# Reshaping a nanobody's interface with a Providencia helix-turn-helix protein

The target is a DNA-binding helix-turn-helix protein from Providencia.

Target sequence: MHTMIEIDDKNPSSKKGITIYTKAVGYEIYLLRKRRLLSGKELANLLNISQQQVSRYERGICNITIDMLIQVLNVLKMPIQDFLDRAIIRVSIMKFKLNSIGSKDISLLKNNFVK

Starting nanobody, numbered sequentially along the chain: QVQLVESGGGLVQPGGSLRLSCAASGFTSPTLYNYVMGWFRQAPGQGLEAVAAIIYSGRFTYYADSVKGRFTISRDNSKNTLYLQMNSLRAEDTAVYYCAALTFNFAGGGNDPVYWGQGTLVTVSS

Predicted starting complex, target first:
């Protein structure tokens, strides 16, 4: 008898944790990378992760751990306190915009930040 | 209870200057209320645009690209007053300008109250 034992087959229906904070943090990382004139691939190489994972962080479609954020900020030479201040202002602007249109759907914010 | 009152709007020629003020009152918690304040504007037929924002300490500011170098946001926390100095005004700066404040509350999953002023009209015209 051949037995493959899976210790745990729990599929958390992780819909998310994706919040306005996730979006704001991602966008601020994107802006920092652009200011440093780095491509997504170059940043991914410096972090030893895939270019796709950098893109997911910057688009705010997956959560970032504190340890990964610290690594990102070290590579981009941004003090964490400065980054958090930037992220808080961005969250606040997003909340102001959502409140002004009576929506909680953060997907609507892309147009507001572009225009 | 919470009240934001803008003033300083009016008619000005292109290239001119105006200073907007926003007096804030009625905040009862000193740590989280009005942590971020900002100015927004809406031109006729346009959506709401974030113009500038500032955190309580004054350490960080945000400016829309359209106003960088021309507008300066500041706040006087002892007077609970927010300012926007607008220089080198252009016709496209014509809008109703709104003061806004955000309290910060993590317990409610991001349902923090947002407060708006009534707006003050700025018209930039020859």
């Amino acid at each position: 008898m051949h037995t493959m034992i899976e210790i745990d087959d729990k599929n958390p229906s992780s819909k998310k944790g994706i919040t306005i904070y996730t979006k704001a943090v991602g966008y601020e990382i994107y802006l920092l990378r652009k200011r440093r004139l780095l491509s997504g691939k170059e940043l991914a190489n410096l972090l030893n992760i895939s270019q796709q994972q950098v893109s997911r962080y910057e688009r705010g479609i997956c959560n970032i751990t504190i340890d990964m954020l610290i690594q990102v900020l070290n590579v981009l030479k941004m003090p964490i306190q400065d980054f958090l201040d930037r992220a808080i202002i961005r969250v606040s602007i997003m909340k102001f915009k959502l409140n002004s249109i009576g929506s909680k759907d953060i997907s609507l914010l892309k147009n507001n930040f572009v225009k | 209870q919470v009240q934001l009152v803008e003033s300083g709007g009016g008619l000005v020629q292109p290239g001119g200057s105006l200073r907007l003020s926003c007096a804030a009152s009625g905040f009862t918690s000193p740590t989280l209320y009005n942590y971020v304040m900002g100015w927004f504007r809406q031109a006729p037929g346009q959506g709401l645009e974030a113009v500038a924002a500032i955190i309580y300490s004054g350490r960080f500011t945000y400016y829309a690209d359209s106003v960088k170098g021309r507008f300066t946001i500041s706040r006087d926390n002892s007077k609970n007053t927010l300012y926007l100095q607008m220089n080198s005004l252009r016709a496209e700066d014509t809008a109703v300008y709104y003061c806004a404040a955000l309290t910060f509350n993590f317990a409610g999953g991001g349902n923090d109250p947002v407060y708006w002023g009534q707006g003050t009209l700025v018209t930039v015209s020859s």

All structures and binding changes here are computed rather than measured, reflecting how a prediction judges each variant's interface.

## Across the binding loops

Problem: How would you describe the impact on binding of changing the binder's phenylalanine 104 to serine?

Solution: Negligible, the prediction suggests. Phe104, in the CDR3 loop, rests against the target's Ile88, while serine finds no lasting partner. The binder shifts and its Trp116 meets target Ser100, perhaps offsetting the loss. The starting design remains the baseline.

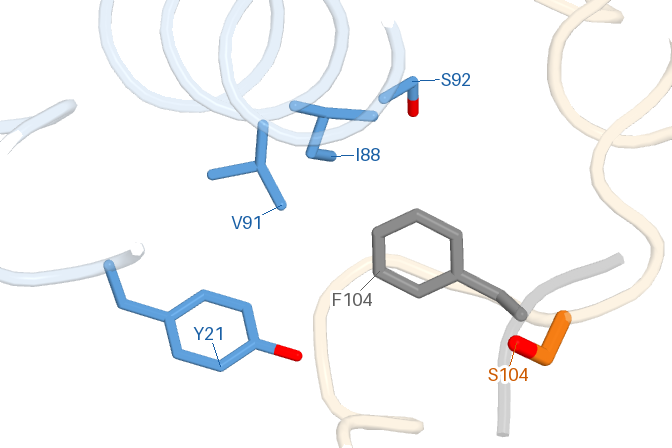
Phenylalanine 104 to serine, with the old side chain gray, the new one orange, and target Tyr21, Ile88, Val91 and Ser92 blue. Dashes in these pictures mark polar contacts in a single prediction; the text goes by what most predictions agree on, which may be fewer bonds.

Problem: Would changing arginine 59 to tyrosine, in CDR2, disrupt binding?

Solution: Yes, predicted binding suffers. Arg59 forms salt bridges with the target's Asp82 and Asp85, whereas the tyrosine variant cannot be placed reliably. A rigid, uncharged ring may fit poorly beside this acidic patch.

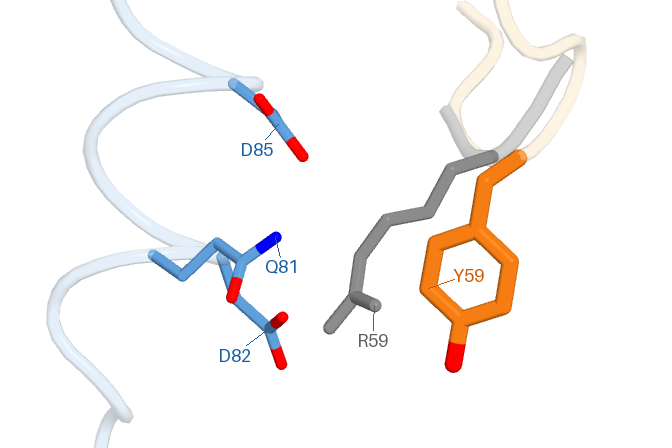
Arginine 59 to tyrosine, laid onto the baseline pose near target Gln81, Asp82 and Asp85.

Problem: Would the nanobody bind better or worse after changing valine 36 to leucine, in CDR1?

Solution: Worse, according to the prediction. Val36 sits against the target's small Ser92, and with leucine no convincing arrangement emerges. Both side chains are hydrophobic, so the extra length is the likelier difficulty.

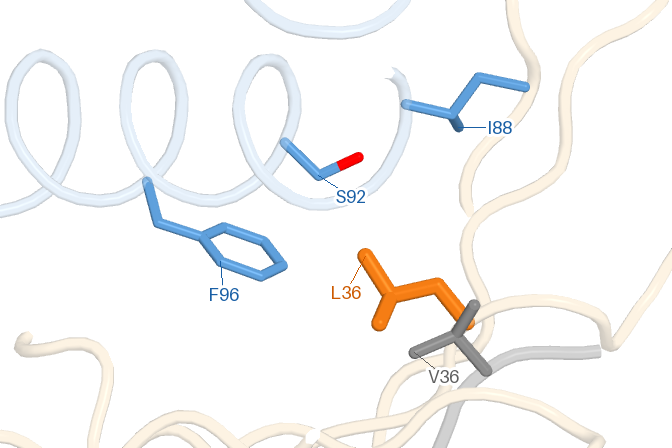
Valine 36 to leucine, with target Ile88, Ser92 and Phe96.

Problem: Does changing the binder's arginine 59 to glutamine improve complementarity at the interface?

Solution: No, modelled binding is essentially unchanged. The salt bridges to target Asp82 and Asp85 disappear, and glutamine only grazes Asp85. Meanwhile the binder shifts, bringing its Phe104 against target Val91. A flexible polar side chain apparently serves without a positive charge, though the baseline keeps arginine.

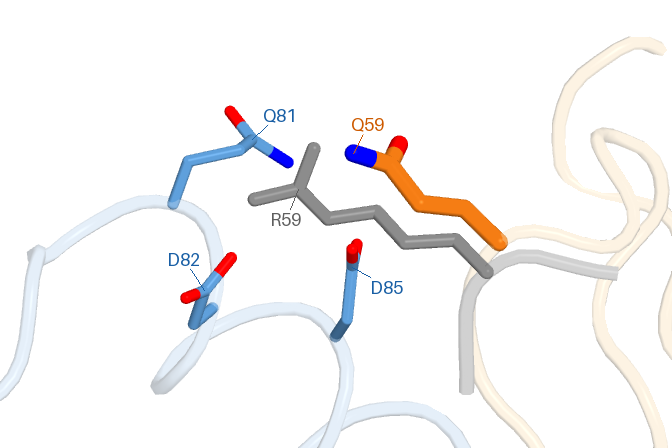
Arginine 59 to glutamine, with target Gln81, Asp82 and Asp85.

Problem: Should I expect changing isoleucine 55 to threonine, in CDR2, to boost binding?

Solution: No, expect a decline. Ile55 lies against the target's Asp85 and Ile89, and the threonine variant has no dependable placement. Threonine is smaller and more polar, so it probably covers the hydrophobic Ile89 less well.

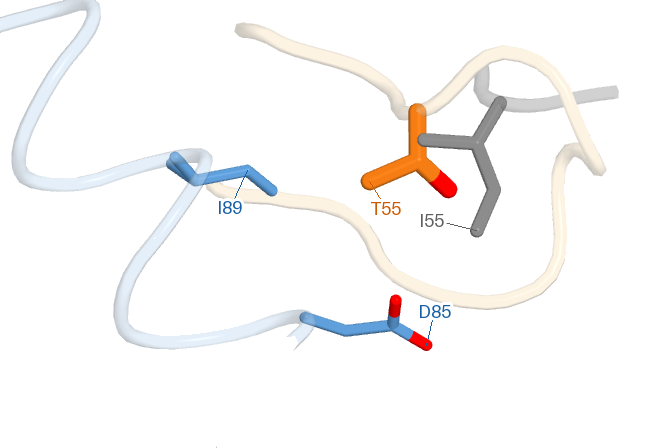
Isoleucine 55 to threonine, with target Asp85 and Ile89.

## The base of CDR3 and neighboring CDR1

Problem: Which tag fits changing the binder's alanine 101 to glycine: better, worse or tie?

Solution: A predicted tie. Ala101 only brushes the target's Phe96, so there seems little to lose when glycine gives up that contact. The pose adjusts, and binder Asp112 now also presses against its salt-bridge partner, target Lys95. Alanine stays.

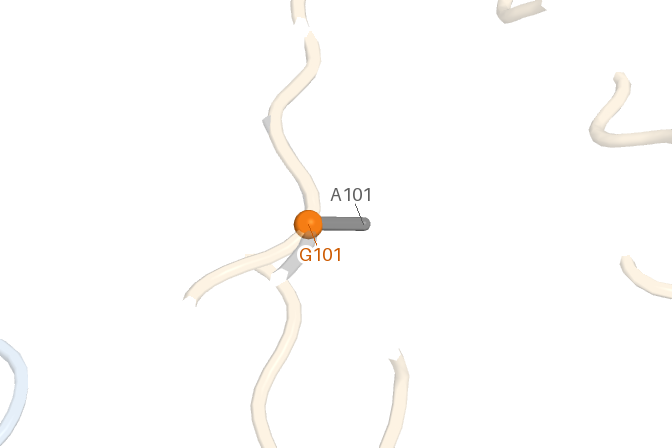
Alanine 101 to glycine, with the old binder laid onto the new pose and no target residue close enough to draw.

Problem: How would changing the binder's leucine 102 to arginine affect binding?

Solution: Negatively, the prediction suggests. Leu102 nestles against the target's Ser92, Lys95 and Phe96, while arginine leaves the complex uncertain. Its long, positively charged side chain may crowd this spot and repel that lysine.

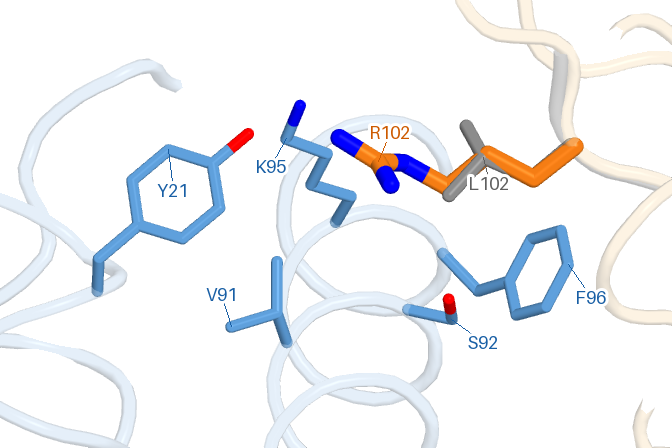
Leucine 102 to arginine, laid onto the baseline pose near target Ser92, Lys95 and Phe96.

Problem: Would changing alanine 100 to isoleucine, in CDR3, disrupt binding?

Solution: Yes, binding is expected to weaken. The methyl group of Ala100 meets the target's Phe96, and the replacement yields no trustworthy pose. Isoleucine normally suits an aromatic neighbor, so it may simply be too bulky here.

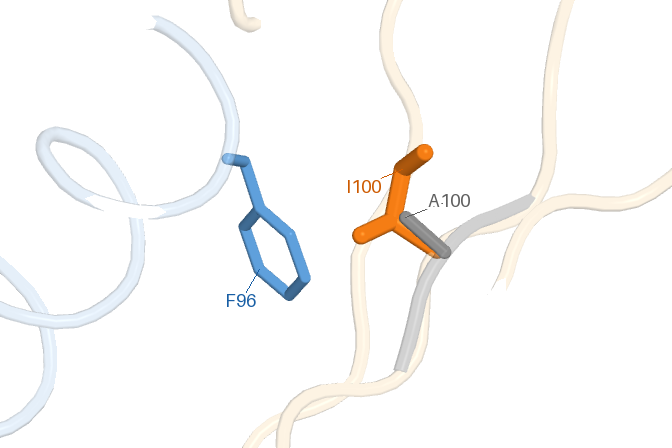
Alanine 100 to isoleucine, laid onto the baseline pose beside target Phe96.

Problem: Would the nanobody bind better or worse after changing its valine 36 to tyrosine?

Solution: Worse, as modelled. Where valine fits against target Ser92, the tyrosine variant has no well-defined position. Together with the leucine trial, this suggests little room for anything larger than valine.

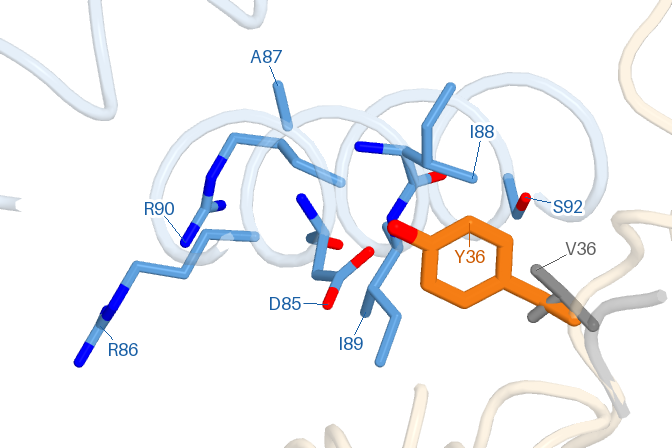
Valine 36 to tyrosine, laid onto the baseline pose near target Ile88, Ile89 and Ser92.

## Along CDR2

Problem: Does changing the binder's tyrosine 62 to asparagine improve the fit with the target?

Solution: No, predicted binding stays about level. Tyr62 leans on the target's Ile89 and Ile93, and after a shift in pose asparagine reaches the same residues. The ring appears dispensable, but the baseline is still the starting design.

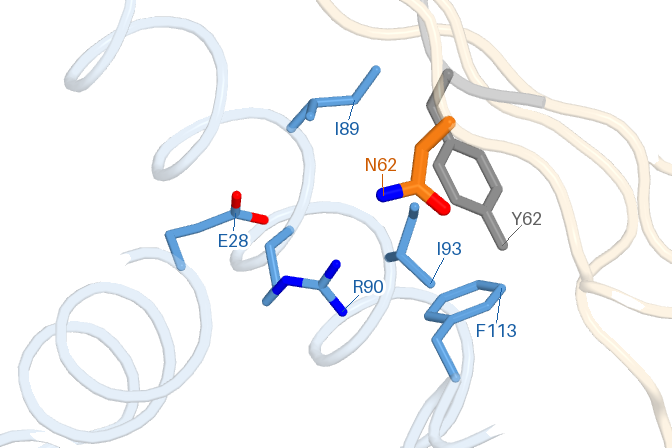
Tyrosine 62 to asparagine, with target residues including Ile89, Arg90 and Ile93.

Problem: Should I expect changing the binder's phenylalanine 60 to threonine to boost binding?

Solution: Yes, a boost is predicted. Phe60 lays a hydrophobic ring across the target's charged Asp82, Asp85 and Arg86. Threonine instead hydrogen-bonds to Asp85 and fits against both it and target Ile89. Its hydroxyl and methyl groups plausibly suit this border between polar and hydrophobic surfaces. Although binder Arg59 loses its salt bridge to target Asp82, Thr60 joins the baseline.

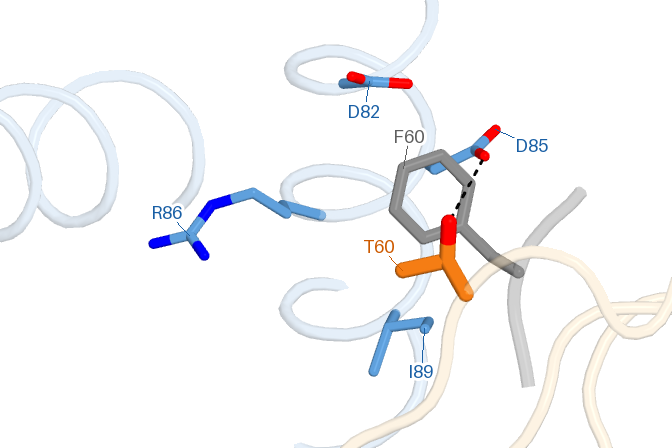
Phenylalanine 60 to threonine, with target Asp82, Asp85, Arg86 and Ile89.

Problem: Is changing the binder's threonine 61 to alanine better, worse or a tie?

Solution: A computed tie. The pose moves, but either side chain only skims the target's Ile89, suggesting that this position contributes little. Thr61 stays.

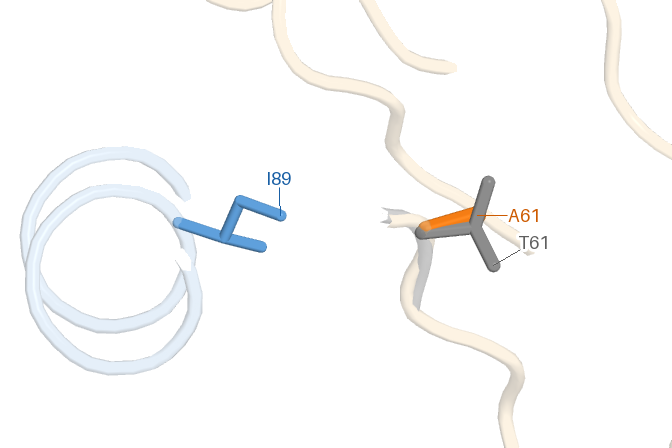
Threonine 61 to alanine, with the old binder laid onto the new pose beside target Ile89.

## CDR3 and CDR2 along the target helix

Problem: What impact does changing the binder's phenylalanine 104 to arginine have on binding?

Solution: A negligible one, by prediction. The ring's contact with target Ile88 gives way to a glancing touch on target Tyr21 as the binder shifts. As with serine, losing the ring seems tolerable, and the baseline keeps Phe104.

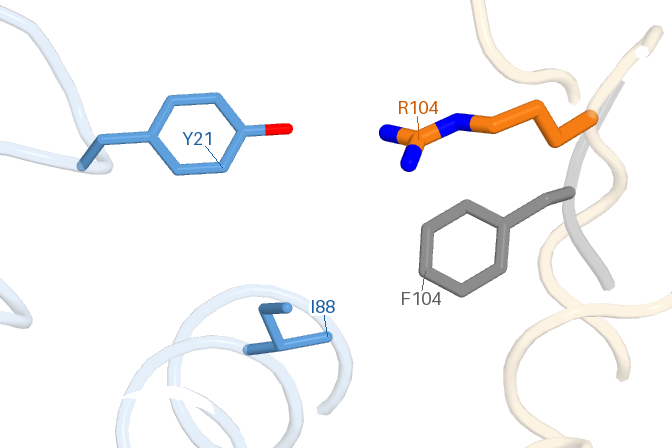
Phenylalanine 104 to arginine, with target Tyr21 and Ile88.

Problem: Would changing leucine 102 to alanine, in CDR3, disrupt binding?

Solution: No, it enhances predicted binding. Alanine retains leucine's contacts with target Ser92 and Phe96 but no longer reaches Lys95. The pose shifts, and binder Val114 settles against that lysine instead. Given the arginine trial, a small, uncharged side chain may let the loop sit more comfortably on the helix. Ala102 joins Thr60 in the baseline.

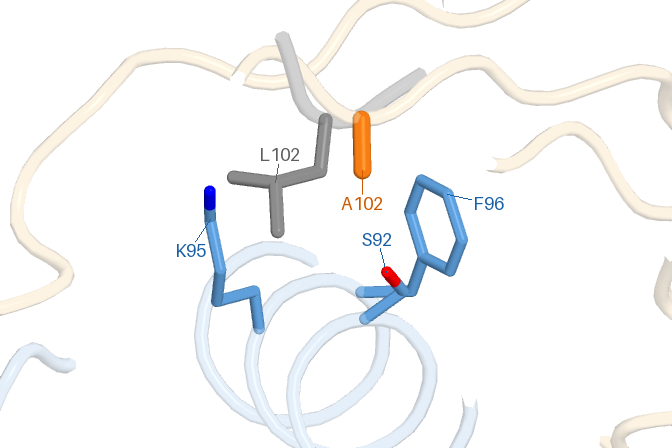
Leucine 102 to alanine, with target Ser92, Lys95 and Phe96.

Problem: Would the nanobody bind better or worse after changing its threonine 60 to asparagine?

Solution: Neither, binding is expected to be similar. Asparagine still lies against target Asp85 but hydrogen-bonds to Asp82 instead. Both this position and binder Tyr62 lose their packing against target Ile89. Another compact, neutral hydrogen-bonding residue seems acceptable, and Thr60 stays.

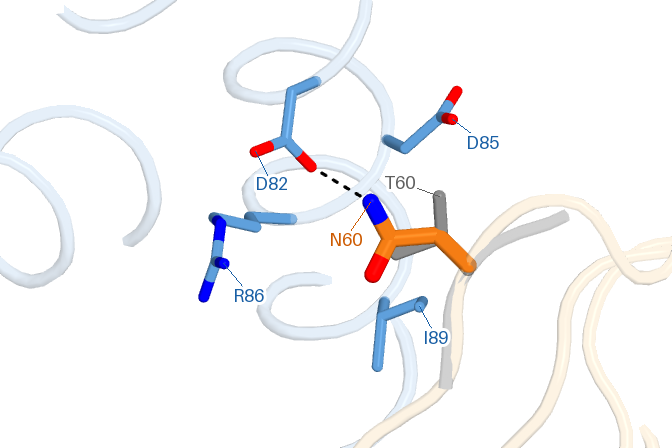
Threonine 60 to asparagine, with target Asp82, Asp85, Arg86 and Ile89.

Problem: Does changing alanine 100 to threonine, in CDR3, improve complementarity?

Solution: Yes, modelled binding improves. Threonine touches target Phe96 just as alanine does, so the local contact alone does not explain the gain. Elsewhere, binder Val36 now meets target Ile88, and the framework's Phe40 and Ala50 meet target Ile93. Threonine may add tolerable bulk where isoleucine adds too much, though those trials use different baselines. Thr100 is carried forward.

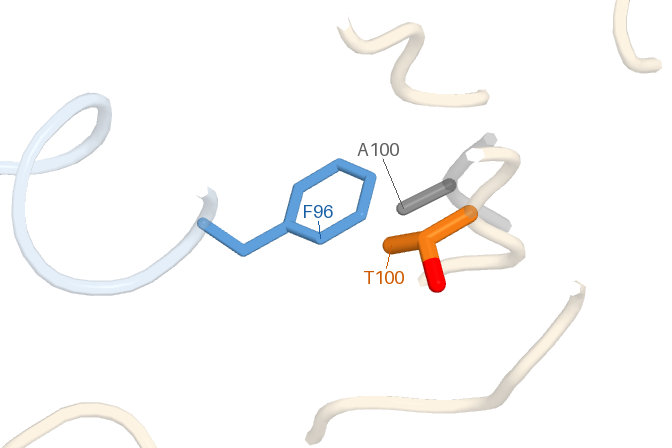
Alanine 100 to threonine, with target Phe96.

Problem: Should I expect changing the binder's threonine 60 to aspartate to boost binding?

Solution: No, expect a decline. Aspartate still touches target Asp85, but trades the hydrogen bond for a close approach of negative charges. Binder Tyr35 also loses contact with target Ile88. These costs seem to outweigh the gains: Asp60 forms a salt bridge with target Arg86, binder Thr61 and Thr103 make backbone hydrogen bonds to target Arg86 and Lys95 respectively, and binder Phe104 meets that lysine. The baseline keeps Thr60.

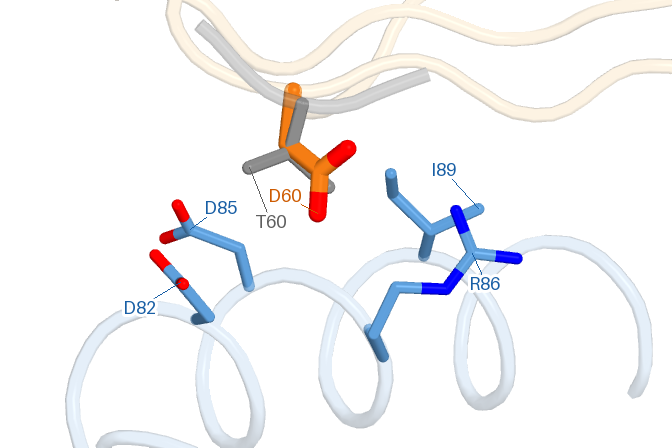
Threonine 60 to aspartate, with target Asp82, Asp85, Arg86 and Ile89.

## The whole interface

The best design combines phenylalanine 60 to threonine, leucine 102 to alanine and alanine 100 to threonine. Its predicted binding is far better than the starting design's, and its interface is modelled with confidence.

Final sequence: QVQLVESGGGLVQPGGSLRLSCAASGFTSPTLYNYVMGWFRQAPGQGLEAVAAIIYSGRTTYYADSVKGRFTISRDNSKNTLYLQMNSLRAEDTAVYYCTAATFNFAGGGNDPVYWGQGTLVTVSS

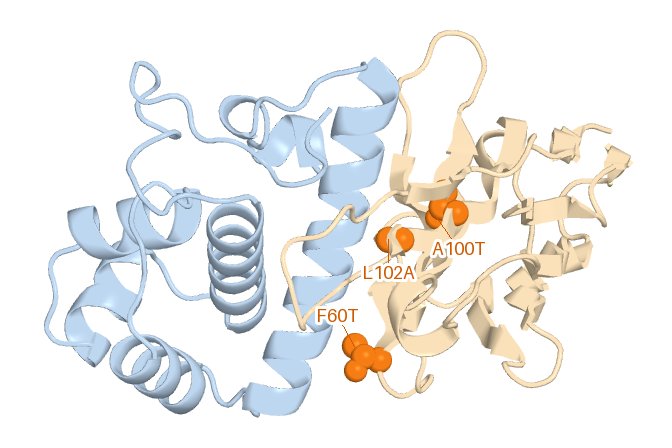
The final complex, with the target pale blue, the binder pale orange and the replaced side chains as orange spheres.

The predictions favor a binder that covers the target's hydrophobic helical face from Ile88 to Phe96. Binder Tyr35, Val36, Phe104 and Phe106 gather around target Ile88, while binder Ile55 and Tyr62 help cover Ile89. Target Phe96 is surrounded by binder Phe40, Thr100, Ala102, Val114 and Trp116. Polar contacts complete the interface: binder Arg59 and Thr60 engage target Asp85, binder Asp112 pairs with Lys95, and binder Trp116 hydrogen-bonds to Asn99.

On the binder, the favored side chains are mostly compact: valine at 36, threonine at 100, alanine at 102 and a neutral hydrogen-bond donor at 60, alongside hydrophobic isoleucine at 55. Positions 61, 62, 101 and 104 tolerate the replacements tried, and 59 accepts arginine or glutamine. The predictions disfavor larger residues at 36, threonine at 55, tyrosine at 59, isoleucine at 100, and charges placed near their like, as with arginine at 102 by target Lys95 or aspartate at 60 by target Asp85.